Nanobody substitutions against PqqD

The target was bacterial coenzyme PQQ synthesis protein D (PqqD).

Target sequence: MPTSNQEVLSIVFRILEGLEYEVSPEGIVTILEKQEHKVQKFFRRLRFNIPKYKRISLDEYGSYIFLQIDGMKTVKDIGEKLEAKYGDKAQPLYERLLLFLNHIEVNCHYIEKINF

Starting nanobody, numbered sequentially rather than by an antibody scheme: DVQLVESGGGLVQPGGSLRLSCAASGRTSSIYITGWFRQAPGKEREFVVAINDDGRTRDAVSLEGRFTISRDNAKNTVYLQINSLRPEDTAVYYCASQPRRRIRNPETPNGYDYWGQGTLVTVSS

Co-folded model of the target and the binder:
């Protein structure tokens, strides 16, 4: 059965334990993904200068959303923050927000839903 | 840098109430989450309750709602109201904060960058 809109708007996310990231003075989030693949470890063993971390910067919109994810705000709360900050530029508000949250949860594994 | 100072601890009777204060100074605009933790002798530090910049709160389920957090932005002060005090609430109570630049799970002590020195609450038996 499809999840109701009210159920989706009540979801709370948290940033996964152990995820490393930096925030620039301008508010841009850069994710530091560990490079732990066998190939990367192999080349580091051979003393090649392969960075331990891959740096992935989010755009302004994604950075703002990411910084609202605190284990306490609901999707609705984040949407209200987006609307307050961007107004009409945030439209379509919840379609864009949910697409981004789903991407960083399911595809990137940066965040997870909190079970109550 | 942020400095946090707790106050309001003391000796109380079972069933009583107490309000703790956490006054913040320094770069207070960087504070995003303020949390209360407690540590009884011989036990690990335990999450009590937290509040974010929007006033949303998260409390420890095991404490059954007896602990309420609030904030006075004008005074840069966060409060912990403790009701129906029990002897097992005896502990040193700490406030802590997470800055906007490093937000983690509010229930995890390792996510907090700044800590006060603590204030002792003793509930007589």
């Amino acid at each position: 059965m499809p999840t109701s809109n009210q159920e989706v708007l009540s979801i709370v996310f948290r940033i996964l334990e152990g995820l490393e990231y930096e925030v620039s003075p301008e508010g841009i989030v850069t994710i530091l993904e560990k490079q732990e693949h066998k190939v990367q470890k192999f080349f580091r063993r051979l003393r090649f200068n392969i960075p331990k971390y891959k740096r992935i910067s989010l755009d302004e919109y994604g950075s703002y959303i990411f910084l609202q994810i605190d284990g306490m705000k609901t999707v609705k709360d984040i949407g209200e923050k987006l609307e307050a900050k961007y107004g009409d530029k945030a439209q379509p508000l919840y379609e864009r927000l949910l697409l981004f949250l789903n991407h960083i949860e399911v595809n990137c594994h940066y965040i997870e839903k909190i079970n109550f | 840098d942020v400095q946090l100072v707790e106050s309001g601890g003391g000796l109380v009777q079972p069933g009583g109430s107490l309000r703790l204060s956490c006054a913040a100074s320094g770069r207070t605009s960087s504070i995003y989450i303020t949390g209360w933790f407690r540590q009884a002798p011989g036990k690990e530090r335990e999450f009590v309750v937290a509040i974010n910049d929007d006033g949303r709160t998260r409390d420890a389920v095991s404490l059954e709602g007896r602990f309420t957090i609030s904030r006075d932005n004008a005074k840069n002060t966060v409060y912990l109201q403790i009701n129906s005090l029990r002897p097992e609430d005896t502990a040193v109570y700490y406030c802590a904060s997470q800055p906007r630049r490093r937000i983690r799970n509010p229930e995890t002590p390792n996510g907090y960058d700044y800590w006060g020195q603590g204030t002792l609450v003793t509930v007589s038996s």

Every structure and outcome here reflects a computed prediction of the interface, and none was measured at the bench.

Trial 1. Pro106Phe, in the binder's CDR3, was favored by the calculation and carried forward. Proline had rested against target Met72, whereas phenylalanine covered both Gly71 and Met72 in that loop. Binder Ile103 also gained contact with target Ile15. A broad aromatic ring probably suited the surface offered by a flexible methionine beside a glycine, which has no side chain to shield its backbone.

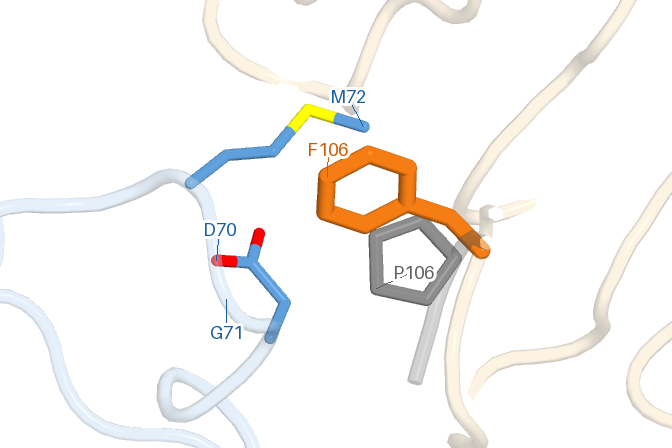
Pro106Phe beside target Asp70, Gly71 and Met72, with the old side chain gray, the new one orange and target residues blue. Throughout, dashed lines are the polar contacts of just the one model drawn; some don't hold up in repeat predictions, and the text doesn't count them.

Trial 2. Phe106Arg/Glu107Thr was strongly disfavored relative to the best design so far. Binder Phe106 had covered target Gly71 and Met72, while its neighbor Glu107 had no consistent partner. The variant could not be placed reliably on the target. Exchanging the ring for a charged side chain was a plausible cause, although the two substitutions were not separated.

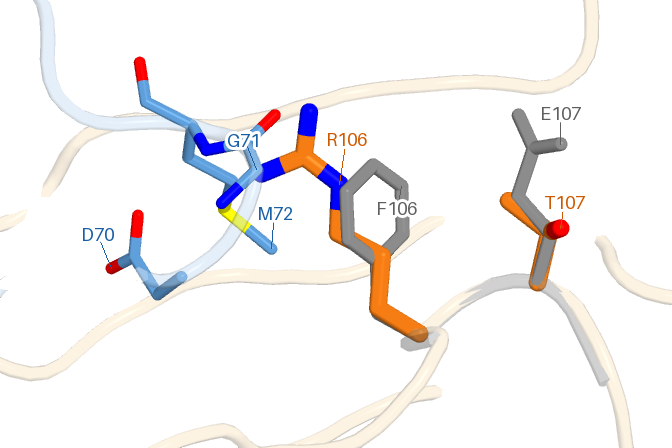
Phe106Arg/Glu107Thr overlaid on the earlier pose, with target Asp70, Gly71 and Met72.

Trial 3. Ala50Leu/Asn52Ile, in CDR2, was heavily disfavored, and no dependable pose emerged. Binder Ala50 had only grazed target Met72, while Asn52 had lain against it and hydrogen-bonded to target Asp70. An isoleucine side chain cannot make that bond, and leucine may have crowded the site, so either could have been responsible.

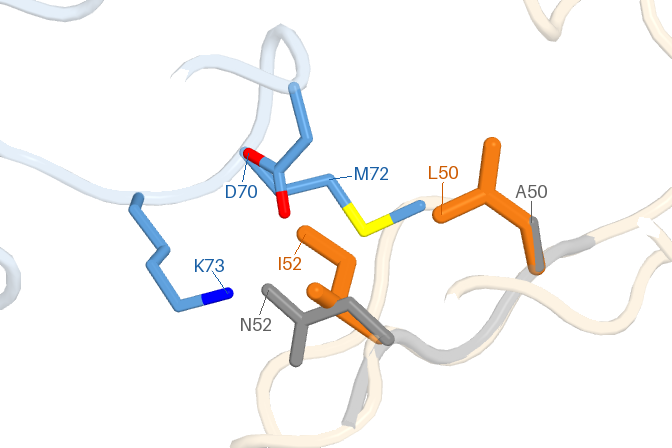
Ala50Leu/Asn52Ile overlaid on the earlier pose, with target Asp70, Met72 and Lys73.

Trial 4. Tyr32Phe/Asn105His was favored and became the best design so far. In CDR1, removing the tyrosine hydroxyl gave up hydrogen bonds to the target's Asp70, Lys73 and Leu67 backbone, but the ring stayed against Asp70. In CDR3, asparagine had scarcely reached target Arg14 and Glu17; histidine packed against both and hydrogen-bonded to the backbone of target Ile15. Binder Arg56 also picked up target Met72. Histidine's closer fit may have helped, but this trial could not apportion the credit.

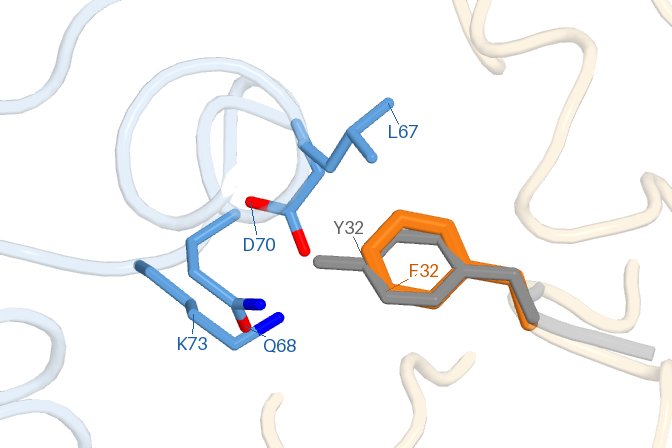
Tyr32Phe with target Leu67, Gln68, Asp70 and Lys73.

Trial 5. Phe106Leu was disfavored by a wide margin. Leucine kept contact with target Met72 but no longer covered Gly71. Binder Arg58 lost its hydrogen bond to the Met72 backbone, and binder Ile103 lost contact with target Ile15. Hydrophobicity alone therefore seemed insufficient at position 106, where the ring's flat shape and reach probably mattered.

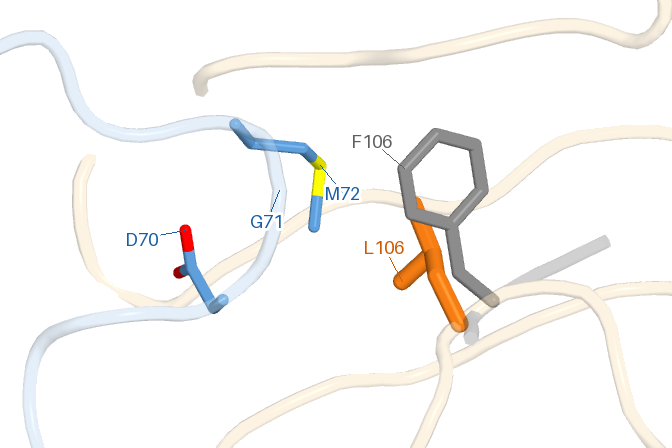
Phe106Leu beside target Asp70, Gly71 and Met72.

Trial 6. His105Asn/Phe106Pro restored two starting residues, and the calculation disfavored it. Asparagine merely brushed target Arg14 and Glu17 and lacked the bond to the Ile15 backbone, while proline kept target Met72 but lost Gly71. Binder Arg58 moved its hydrogen bond from the backbone of Met72 to that of Gly71. Reduced CDR3 coverage was a likely cost, though the contacts did not clearly explain why this setback was milder than that of Leu106 alone.

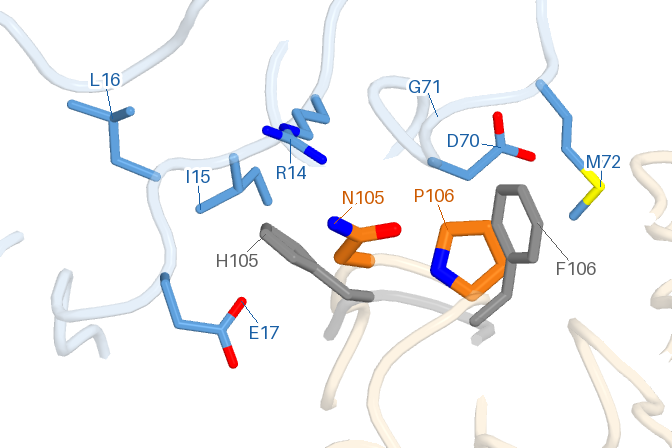
His105Asn/Phe106Pro with target Arg14, Ile15, Glu17, Gly71 and Met72.

Trial 7. Phe32Pro/Glu107Lys was disfavored. Binder Phe32 had leaned on target Asp70, and Glu107 had lightly touched target Arg14; neither replacement held a lasting contact. Binder His105 also lost its bond to the backbone of target Ile15. Proline may have distorted CDR1 as well as removing the ring, and lysine may have been repelled by Arg14, but their effects could not be separated.

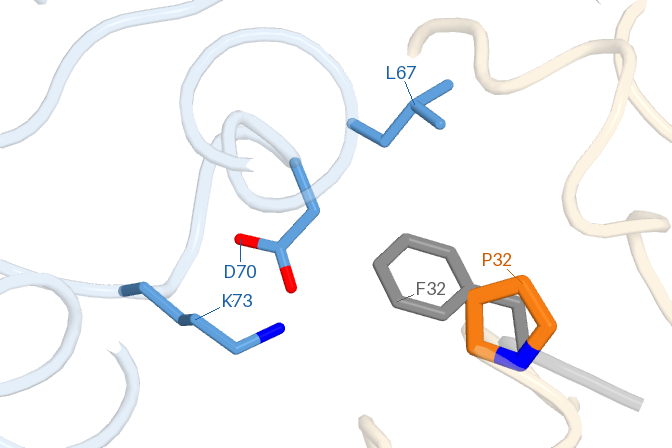
Phe32Pro with target Leu67, Asp70 and Lys73.

Trial 8. The pair Arg58Glu/His105Arg was disfavored by the calculation. In CDR2, glutamate still touched target Met72 but lost arginine's hydrogen bond to its backbone and the contact with target Phe116. Binder Arg105 formed salt bridges with target Glu17 and Glu112, yet gave up the Ile15 backbone bond and brought positive charge close to target Arg14. The new salt bridges apparently did not repay the combined costs.

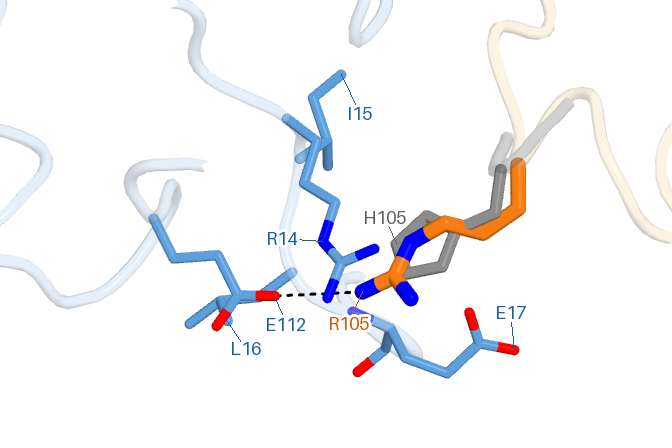
His105Arg among target Arg14, Ile15, Leu16, Glu17 and Glu112.

Trial 9. Arg102Pro, in CDR3, came out disfavored. Proline settled against target Tyr21, which arginine had hardly touched. However, binder Arg58 lost its bond to the target Met72 backbone, binder Ile103 left target Ile15, and binder Asp54 approached the like-charged target Asp77. Proline's rigid backbone may have strained the loop, although the contacts alone did not establish a cause.

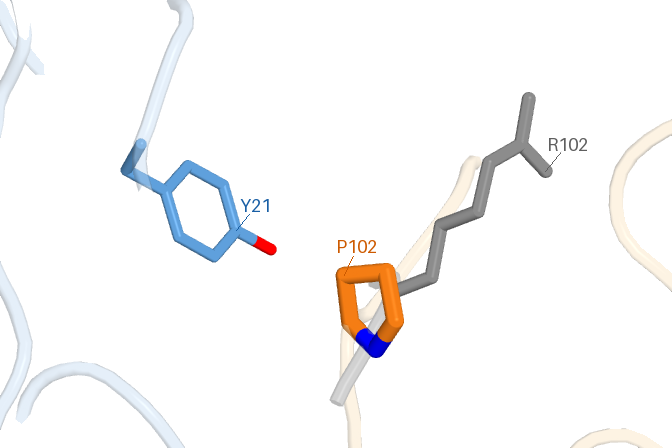
Arg102Pro beside target Tyr21.

Trial 10. Ile103Phe was neither clearly favored nor disfavored, so isoleucine stayed. Both residues hydrogen-bonded through their backbone to target Tyr21 and touched target Asp70, but phenylalanine lost the packing with Ile15 and Leu67. Binder Arg100 gained a hydrogen bond to target Gln68 while nearing the positive Lys73, and binder His105 lost contact with target Arg14. Gains and losses may have canceled, or the preserved backbone bond may have mattered more than side-chain shape.

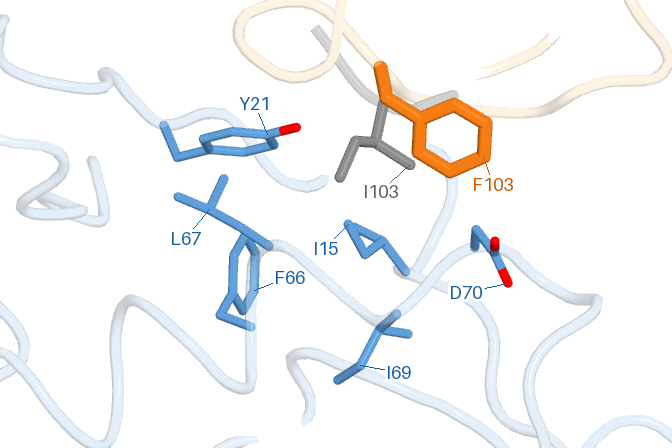
Ile103Phe among target Ile15, Tyr21, Phe66, Leu67, Ile69 and Asp70.

Trial 11. Arg101Gly/Arg102Tyr was favored by the calculation, and both substitutions were kept. Binder Arg101 had rested on target Val23, whereas glycine only skimmed target Leu67. Tyrosine turned a marginal contact with target Tyr21 into real packing. Aromatic contact, added loop freedom or reduced positive charge in CDR3 could each have helped. The gain came despite binder Arg58 losing its bond to the target Met72 backbone and binder Ile103 leaving target Asp70, suggesting that neither contact was essential.

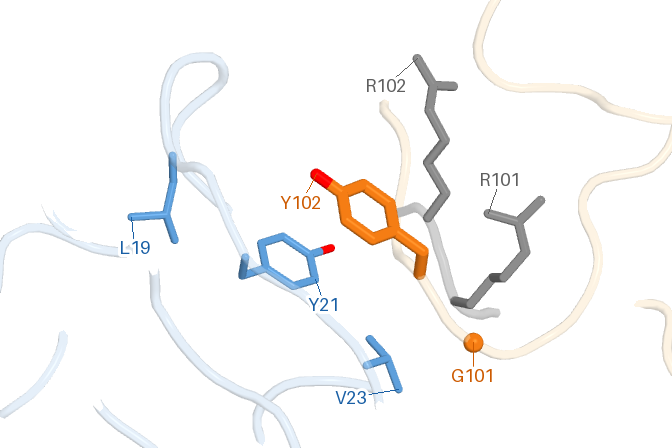
Arg101Gly/Arg102Tyr with target Leu19, Tyr21 and Val23.

Trial 12. Against the new best design so far, Asp54Tyr/Tyr102Ala was strongly disfavored. In CDR2, aspartate had formed a salt bridge with target Lys81 while sitting near the negative Asp77. Tyrosine instead lay against both helix residues and hydrogen-bonded to target Glu80. Binder Ala102, meanwhile, barely reached target Tyr21. Losing the salt bridge, the aromatic packing or both presumably outweighed the added contacts.

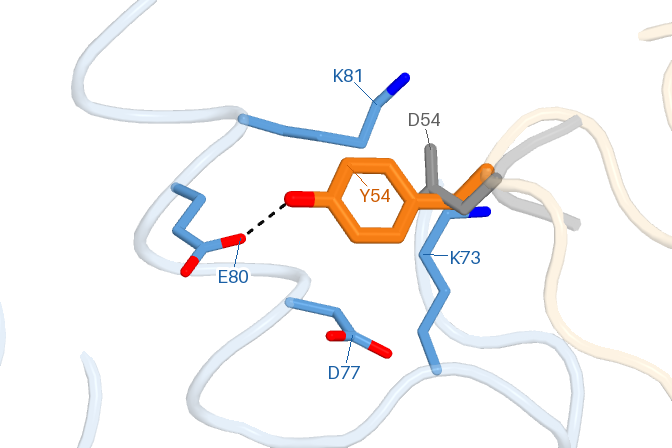
Asp54Tyr with target Lys73, Asp77, Glu80 and Lys81.

Trial 13. Phe32Tyr returned the CDR1 hydroxyl on its own and was disfavored. The ring remained against target Asp70, hydrogen bonds to Asp70 and Lys73 reappeared, and binder Arg58 gained one to the backbone of target Gly71. The contacts thus did not explain the preference for phenylalanine. One possibility was that the hydroxyl's bonds did not repay the cost of removing it from water.

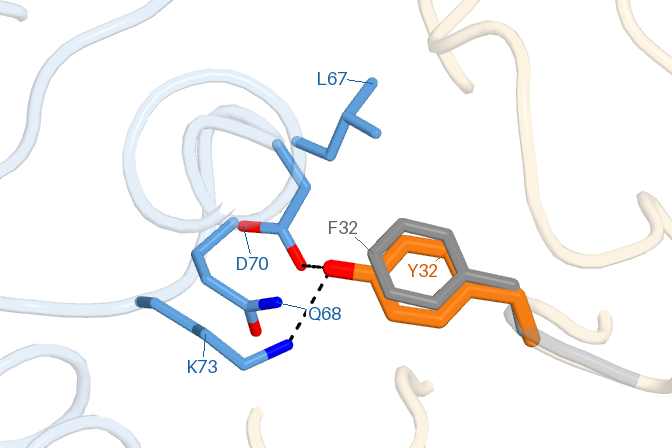
Phe32Tyr with target Leu67, Gln68, Asp70 and Lys73.

Trial 14. Tyr102Val/Phe106Arg was sharply disfavored, leaving the binder's placement uncertain. The substitutions removed the rings that had met target Tyr21 on a strand and Gly71 and Met72 in a loop. As in trial 2, arginine at 106 looked poorly suited to that uncharged patch, but again it was not tested alone.

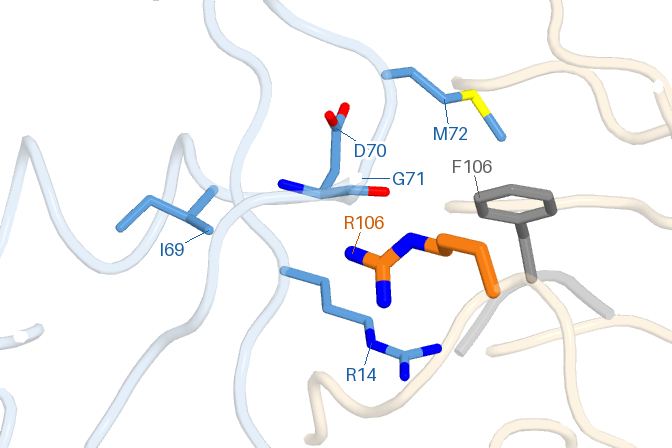
Phe106Arg with target Arg14, Ile69, Asp70, Gly71 and Met72.

Trial 15. Asn52Arg was greatly disfavored by the calculation and yielded no trustworthy pose. Asparagine had hydrogen-bonded to target Asp70 while tucked against Met72. Although arginine could in principle pair with aspartate, it was probably too long for this spot. Together with trial 3, this suggested a need for a compact polar side chain.

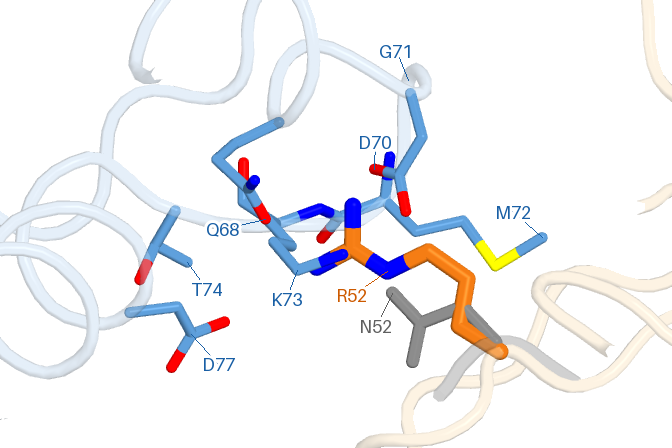
Asn52Arg overlaid on the earlier pose, with target Asp70, Gly71, Met72, Lys73 and Asp77.

The best design overall came from trial 11 and carried Tyr32Phe/Arg101Gly/Arg102Tyr/Asn105His/Pro106Phe. It was strongly favored over the starting nanobody, and its interface was predicted with confidence.

Final sequence: DVQLVESGGGLVQPGGSLRLSCAASGRTSSIFITGWFRQAPGKEREFVVAINDDGRTRDAVSLEGRFTISRDNAKNTVYLQINSLRPEDTAVYYCASQPRGYIRHFETPNGYDYWGQGTLVTVSS

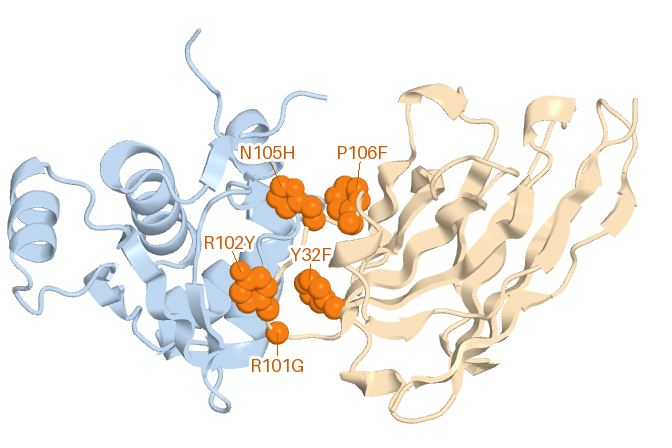
The whole final complex, with the target pale blue, the binder pale orange and side chains that differ from the start as orange spheres.

The predictions favored a binder that surrounded the target's loop from Asp70 to Lys73. The clearest preferences, each supported by a single substitution, were for a flat ring at binder 106 over target Gly71 and Met72, a compact asparagine at 52 bonded to target Asp70, and phenylalanine over tyrosine at 32. Binder Ile33, Arg56 and Arg58 completed the packing around Met72.

Along the target's strands, the favored design used Tyr102 against target Tyr21, with Gly101 alongside, and His105 bonded to the target Ile15 backbone, although these all arrived in paired substitutions. Binder position 103 accepted isoleucine or phenylalanine with its backbone bond intact. Complementary charges added salt bridges, though none was tested in isolation: binder Asp53 to target Lys73 and Lys81, Asp54 to target Lys81, Arg56 to target Asp77, and Glu107 to target Arg14.

The predictions argued against removing the ring at binder 106, placing arginine at 52 or putting proline at 102. Extra hydrogen bonds and salt bridges did not reliably improve a design, and the calculation leaned instead toward aromatic side chains that matched the shape of the target's surface.